User: The target is a HEAT repeat domain-containing protein from Paenibacillus, with this sequence: MDLMHLEQALVSGSQDEASAAISEVSRCNNKEVALILIYHLKNTENKILRNEIALALSDIRDPAAVEPIIDLLKNPKTLGSRGSLLYALRPFDYSSHLELLIDFVINGNFEVRHEANYLLQQLDIRIPENLINKIKKSIDDYEDRIDLLLETLSQFENEK

The starting design is a 63-residue minibinder: MAELVELGEQPRLTKAQFERLVVLYARAADQLDRGEAPGDPEEYKALAHRAFVAIHEYQRRNR

Predicted complex (target, then binder):
Amino acid sequence: MDLMHLEQALVSGSQDEASAAISEVSRCNNKEVALILIYHLKNTENKILRNEIALALSDIRDPAAVEPIIDLLKNPKTLGSRGSLLYALRPFDYSSHLELLIDFVINGNFEVRHEANYLLQQLDIRIPENLINKIKKSIDDYEDRIDLLLETLSQFENEK
Amino acid sequence: MAELVELGEQPRLTKAQFERLVVLYARAADQLDRGEAPGDPEEYKALAHRAFVAIHEYQRRNR
């Protein structure tokens, strides 16, 4: 697959044509392929295509993909479709983004919090004290919410 | 749940198995987000995340 065909498939191809083109080039391990994929990763409005591009960049393993994927994880437009973006980070060095991953464990849906937790578990590093304190504060906040819900439940179960 | 376990543990999925696993995972993830896990919630969470991994490994291998 040449680079012009990849670009045409990404811009004007069907979903299947774009997916096939991405799949074909992800085996090339080519810097120019990575640059084209990063451009479209940032600019596509198609969340399915965006996730496929992220996974292809993960297979290529060009470290230039890390910060664009992180930027997308922070962007509100990816809310609800972040699982593949997180999975794409697995082969990379994401150790400078601990706070983002911790925020996902605290506030993410099932998919997001479990993959973020997996990524944190793969790191063999010491977690900074300020992030440990953030986790502890979150635990305290959840315990307070649980206590309040138990109080609320008791009030309604005792009233007839 | 048995089908989610079976498919999530397959070392190589066929295309039909992959497509079925995607459906089962989407249901499991939605159930878990609503607090509606069948059986032991911790066990179901582990199964769902294993399915998530298997889905992404299929996609990686078939690029």

How does it sit on the target?

Model: Every structure and binding effect here comes from computation, with no experiment behind it. The binder lies against a mostly helical surface. On its second helix, Tyr25 hydrogen-bonds to the target's Glu111, Leu32 rests on Phe110, and Asp33 hydrogen-bonds to the Phe110 backbone.

On its third helix, Lys45 and Ala48 also meet Phe110, while Phe52 lies against the target's Gly83, Tyr87, Glu111 and Glu115. The binder's His49, His56 and Glu57 hydrogen-bond to Glu115, Ser84 and Tyr87, respectively. Its Arg60 sits near the target's like-charged Arg61, and its terminal Arg63 forms a salt bridge with Asp59. This design is the parent sequence until a mutant improves on it.

User: Would His49Trp hurt how this binder sticks to the target?

Model: Yes, it's predicted to hurt badly. His49 lies against the target's His114 and Tyr118 and hydrogen-bonds to Glu115. The mutant has no reliable docked position, so its contacts can't be read. The larger tryptophan ring probably can't reproduce that polar fit.

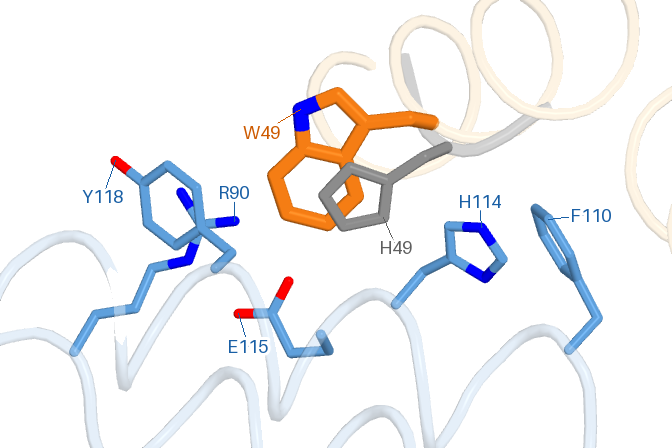
His49Trp overlaid on the parent's pose near the target's His114, Glu115 and Tyr118, with the old side chain gray, the new one orange and target residues blue. In every panel, a dashed line is a polar contact in that particular model; the text follows the consensus of the predictions, so the two can differ.

User: Classify the effect of Glu57Gln on affinity: enhancing, neutral or detrimental?

Model: Strongly detrimental, by prediction. Glu57 hydrogen-bonds to the target's Tyr87, and with glutamine no dependable complex emerges. The two side chains are nearly the same shape, which suggests that the charged carboxylate matters as a stronger acceptor for the tyrosine hydroxyl.

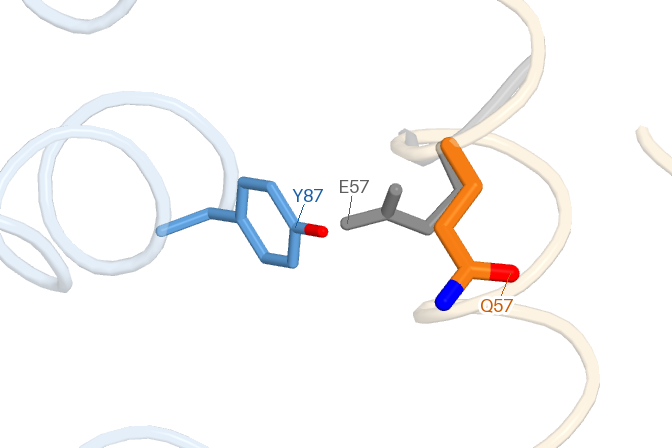
Glu57Gln overlaid on the parent's pose, beside the target's Tyr87.

User: Is Ala48Val a gain or a loss for binding, in your view?

Model: Seemingly a gain, as modelled. Both residues touch the target's Phe110, but valine brings two more methyl groups and plausibly fills the space beside that nonpolar ring better. Val48 joins the parent sequence.

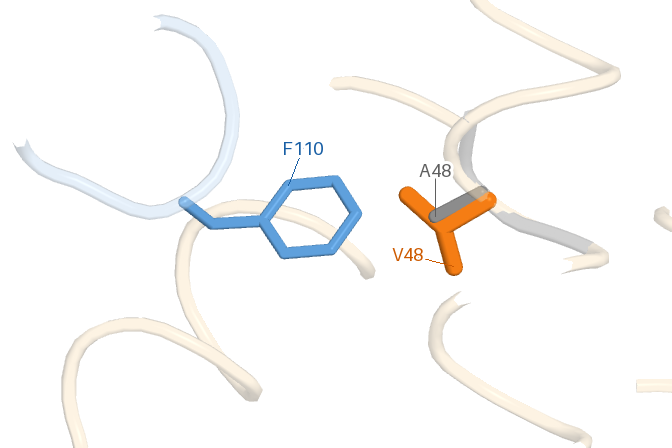
Ala48Val beside the target's Phe110.

User: What are Lys45Arg, Phe52Ile and Glu57Tyr together likely to do to binding?

Model: Likely diminish it sharply, according to the predictions. In the parent, Lys45 touches the target's Phe110, Phe52 spans the middle of the site, and Glu57 bonds to Tyr87. The mutant's placement is uncertain. Losing either the broad ring or the carboxylate could be costly, but this combination can't separate the three swaps.

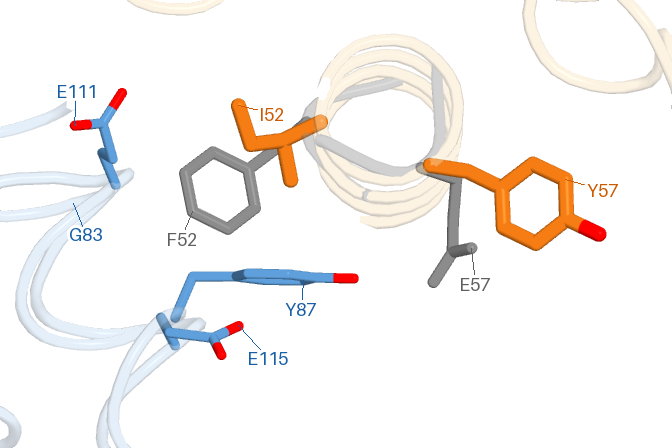
Phe52Ile and Glu57Tyr overlaid on the parent's pose, with the target's Gly83, Tyr87, Glu111 and Glu115.

User: What happens to affinity when Phe18His, Arg20Gln and Asn62His are introduced?

Model: Predicted affinity rises. Positions 18 and 20 are in the binder's second helix and 62 ends the third. None touches the target consistently, before or after, so contacts don't explain the gain and no single swap can be credited. All three enter the parent sequence.

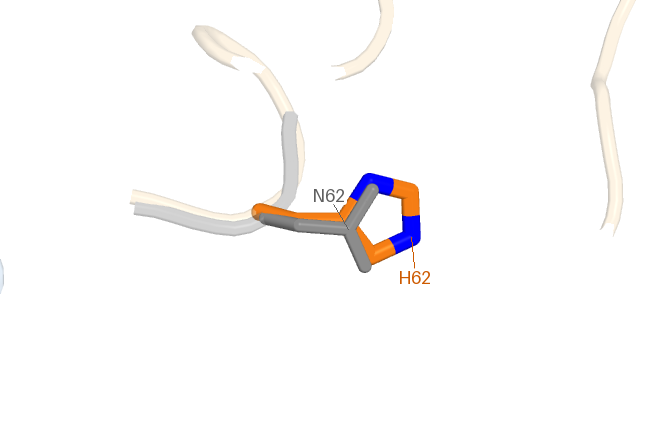
Asn62His, with no target residue near enough to draw.

User: Would Glu57Tyr alone hurt binding?

Model: Yes, it's expected to hurt a great deal. The parent's carboxylate bonds to the target's Tyr87, whereas a bulky, neutral tyrosine leaves the binder without a trustworthy pose. This swap could account for the earlier triple's loss, though that doesn't show its two companions are harmless.

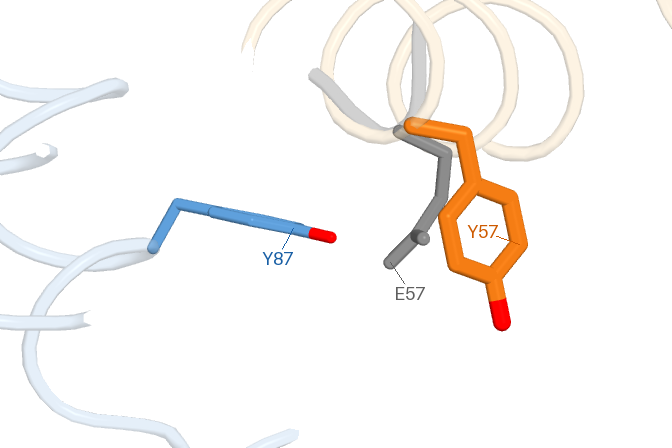
Glu57Tyr overlaid on the parent's pose, next to the target's Tyr87.

User: How would you classify His49Trp in the current parent sequence?

Model: Very detrimental in the model. This time the mutant does dock, with Trp49 against the target's Phe110, His114 and Glu115. However, the hydrogen bond that His49 makes to Glu115 is gone, and the added ring contact apparently doesn't make up for it.

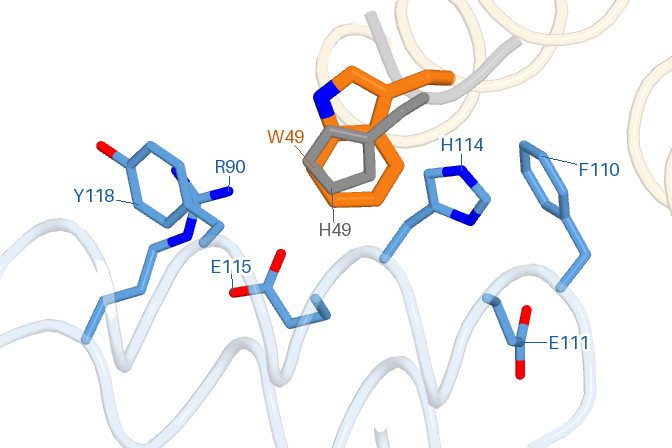
His49Trp among the target's Phe110, His114, Glu115 and Tyr118.

User: Is Arg63Ile a gain or a loss?

Model: A predicted loss. Arg63, at the binder's tip, lies along the target's Ser23 and Leu55 and pairs with Asp59. Isoleucine instead touches Ala56 and hydrogen-bonds through its backbone to Ser26. The binder's Gln59 now meets Leu55, and its Arg60 takes over the salt bridge to Asp59, but sits near the target's positive Arg61. That repulsion may be part of the cost.

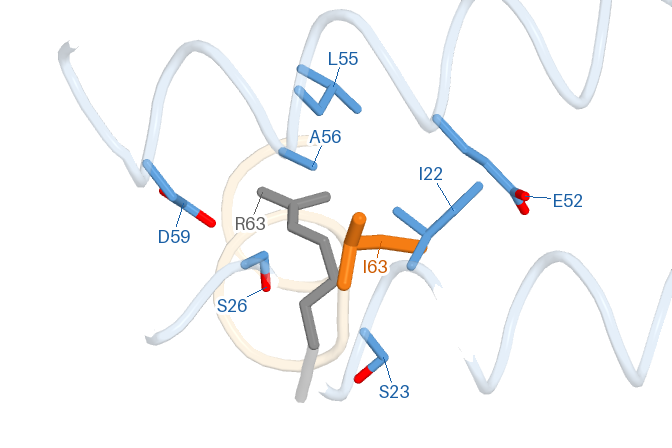
Arg63Ile near the target's Ser23, Ser26, Leu55, Ala56 and Asp59.

User: What's Arg60Tyr likely to do?

Model: Likely weaken binding a lot, as computed. In the current parent, Arg60 rests against the target's Asp59, and the mutant finds no convincing placement. A flexible, positive side chain may suit that acidic neighbor better than tyrosine does.

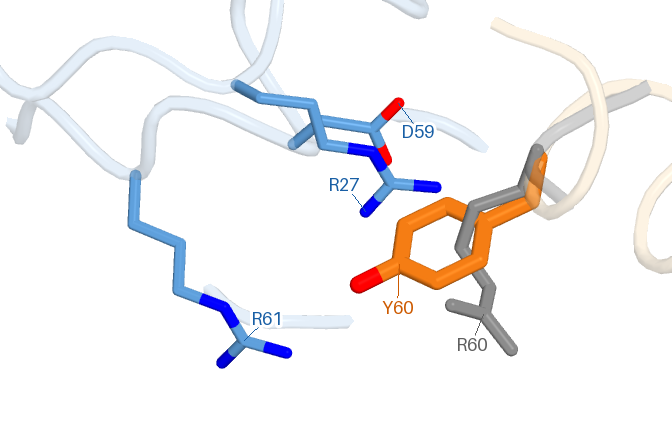
Arg60Tyr overlaid on the parent's pose, with the target's Arg27, Asp59 and Arg61.

User: What happens to affinity with Asp33Glu?

Model: Modelled affinity falls steeply. Both residues hydrogen-bond to the backbone of the target's Phe110, so the contacts don't explain it. Glutamate's extra methylene may make the same bond more awkward to hold.

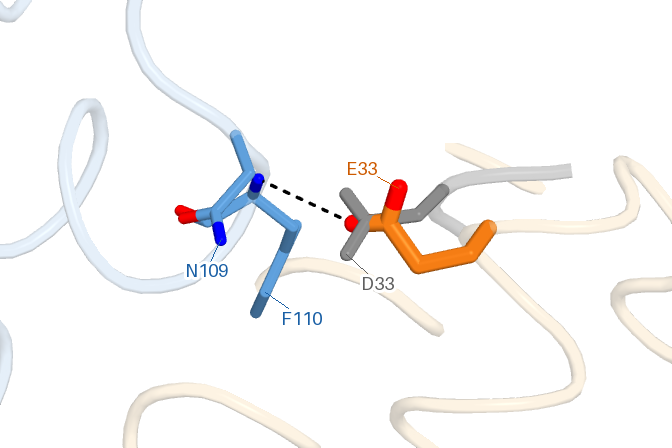
Asp33Glu by the target's Asn109 and Phe110.

User: Would Val48Ala hurt?

Model: Yes, it's predicted to hurt severely. Val48 presses on the target's Phe110, while alanine here keeps no consistent target contact and the binder docks differently. This reversal supports the idea that valine's extra bulk helps seat the binder.

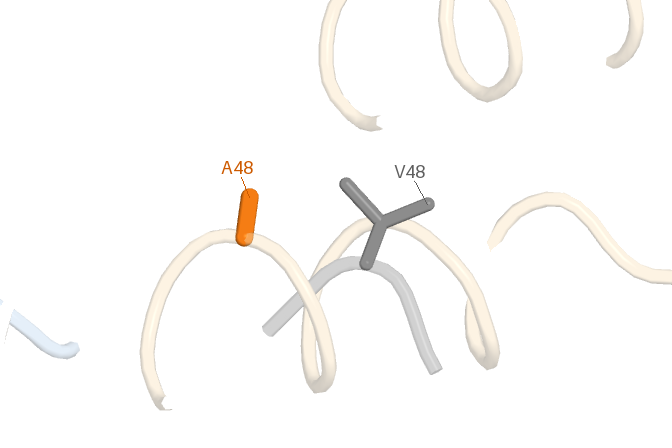
Val48Ala with the parent overlaid on the mutant's pose, and no target residue near enough to draw.

User: Is Pro11Gly enhancing, neutral or detrimental?

Model: Enhancing, by prediction. Position 11 lies in the loop before the binder's second helix, and neither residue has a lasting contact with the target. Glycine's flexibility might let the loop relax, but the interface offers no explanation. Gly11 stays in the parent sequence.

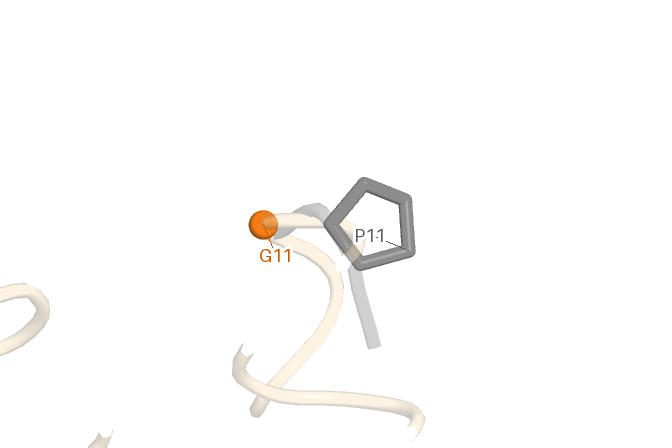
Pro11Gly, with no target residue within drawing range.

User: Are Asp33Tyr, Lys45Glu and Val48Phe together a gain or a loss?

Model: Seemingly a heavy loss, going by the model. All three parent residues meet the target's Phe110, and Asp33 also touches Asn109. The mutant yields no credible complex. Two large rings and a reversed charge may overwhelm this patch, though the blame can't be divided among them.

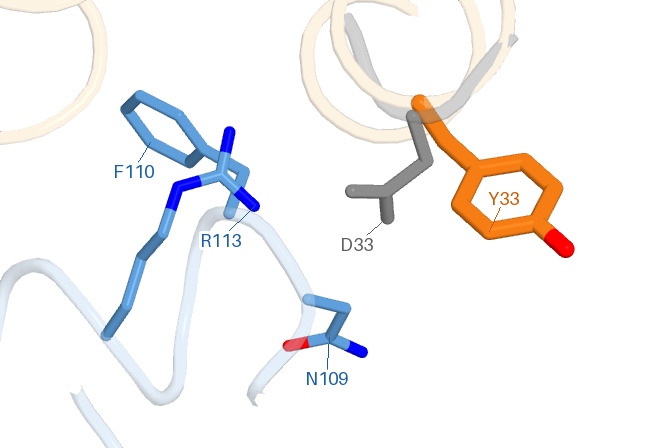
Asp33Tyr overlaid on the parent's pose, near the target's Asn109, Phe110 and Arg113.

User: What are Tyr44Phe, Val48Ala and His49Trp likely to do together?

Model: Likely cut binding greatly, the predictions say. Position 44 stays clear of the target either way, and Ala48 loses Phe110. Trp49 gives up His114, Tyr118 and the hydrogen bond to Glu115, lying instead against Gly83, Ser84, Phe110, Glu111 and Glu115. The binder's Arg60 also leaves the target's Asp59. Val48Ala and His49Trp are each unfavorable alone, and shrinking position 48 doesn't rescue the neighboring tryptophan.

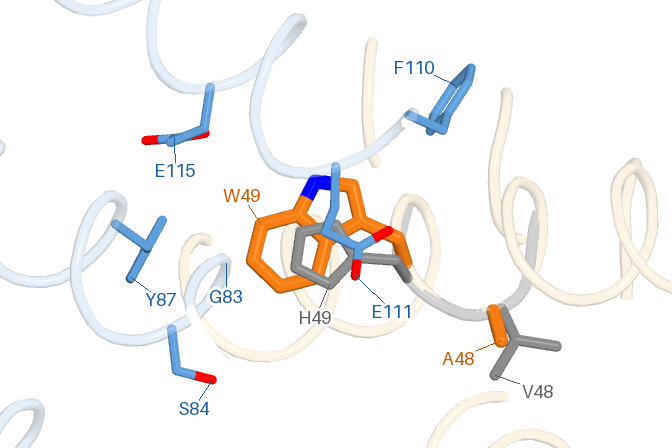
His49Trp and Val48Ala with the parent overlaid on the mutant's pose, near the target's Gly83, Ser84, Phe110, Glu111 and Glu115.

User: What happens to affinity when Tyr25Lys goes in?

Model: Computed affinity falls. Tyr25 both lies against the target's Glu111 and hydrogen-bonds to it, and lysine replaces that with a salt bridge. Charged groups are costly to pull out of water, so the new pairing may be worth less than the ring and its hydroxyl together.

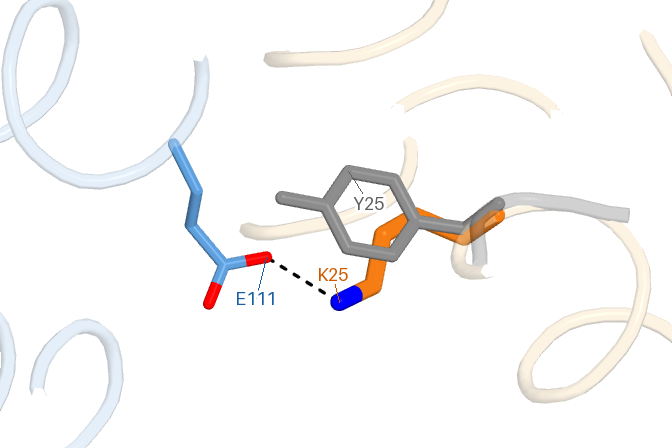
Tyr25Lys facing the target's Glu111.

User: Would Asp33Lys hurt?

Model: Yes, a large drop is predicted. Asp33 touches the target's Asn109 and bonds to the Phe110 backbone, and lysine keeps neither contact. Its positive amine can't accept a hydrogen bond as a carboxylate does. Taken with the glutamate mutant, this suggests that both length and charge matter.

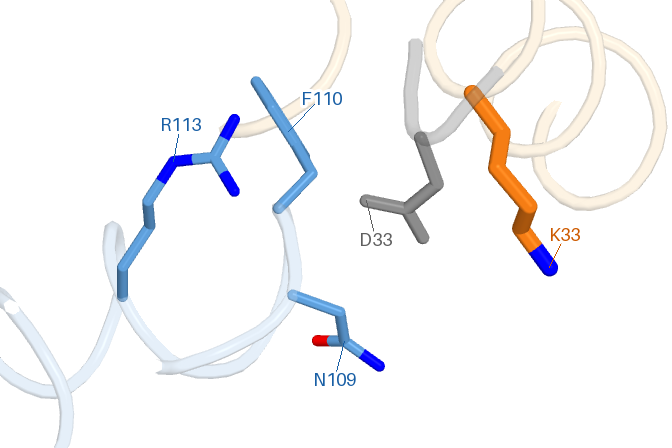
Asp33Lys near the target's Asn109, Phe110 and Arg113.

User: How would you classify Glu57Lys, Gln59Phe and Arg60Phe together?

Model: Detrimental, as predicted. Lys57 only grazes the target's Tyr87, losing the hydrogen bond. Phe59 meets Leu55 more fully than glutamine does, and Phe60 extends from Asp59 onto Leu55, Ser58 and Tyr87, while the binder's Arg63 loses its contact with Ser23. The loss is milder than with the single swaps at 57 or 60, so the new rings may partly compensate, but neither is tested alone.

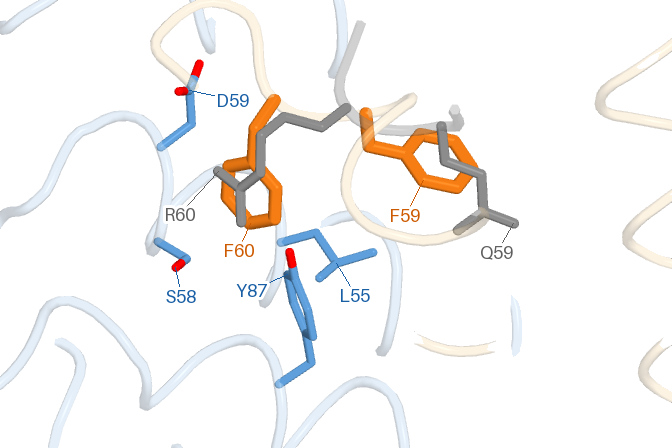
Arg60Phe and Gln59Phe with the target's Leu55, Ser58, Asp59 and Tyr87.

User: Which design comes out best overall?

Model: The one carrying Pro11Gly, Phe18His, Arg20Gln, Ala48Val and Asn62His. It is predicted to bind far better than the start, with a confidently modelled interface. Its sequence is: MAELVELGEQGRLTKAQHEQLVVLYARAADQLDRGEAPGDPEEYKALVHRAFVAIHEYQRRHR

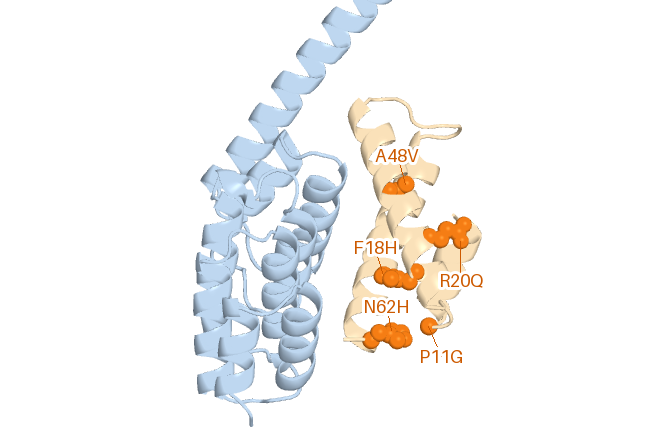
The whole final complex, with the target pale blue, the binder pale orange and side chains that differ from the start as orange spheres.

User: What does this target want from a binder?

Model: The predictions favor a snug nonpolar patch around the target's Phe110, with the binder's Val48 alongside Leu32 and the hydrocarbon stretch of Lys45. They also favor particular polar partners: a short acidic Asp33 for the Phe110 backbone, Tyr25 for Glu111, His49 for Glu115 and negatively charged Glu57 for Tyr87. Phe52 and His56 cover the middle of the site, though neither is varied alone. Arginines at 60 and 63, near the target's Asp59 and Ser23, fare better than the replacements tried.

The predictions argue against shrinking position 48, putting tryptophan at 49, lengthening or reversing the acid at 33, removing the negative charge at 57, and trading Tyr25 for a salt bridge. Swaps away from the interface can improve predicted binding too, for reasons the contacts don't reveal.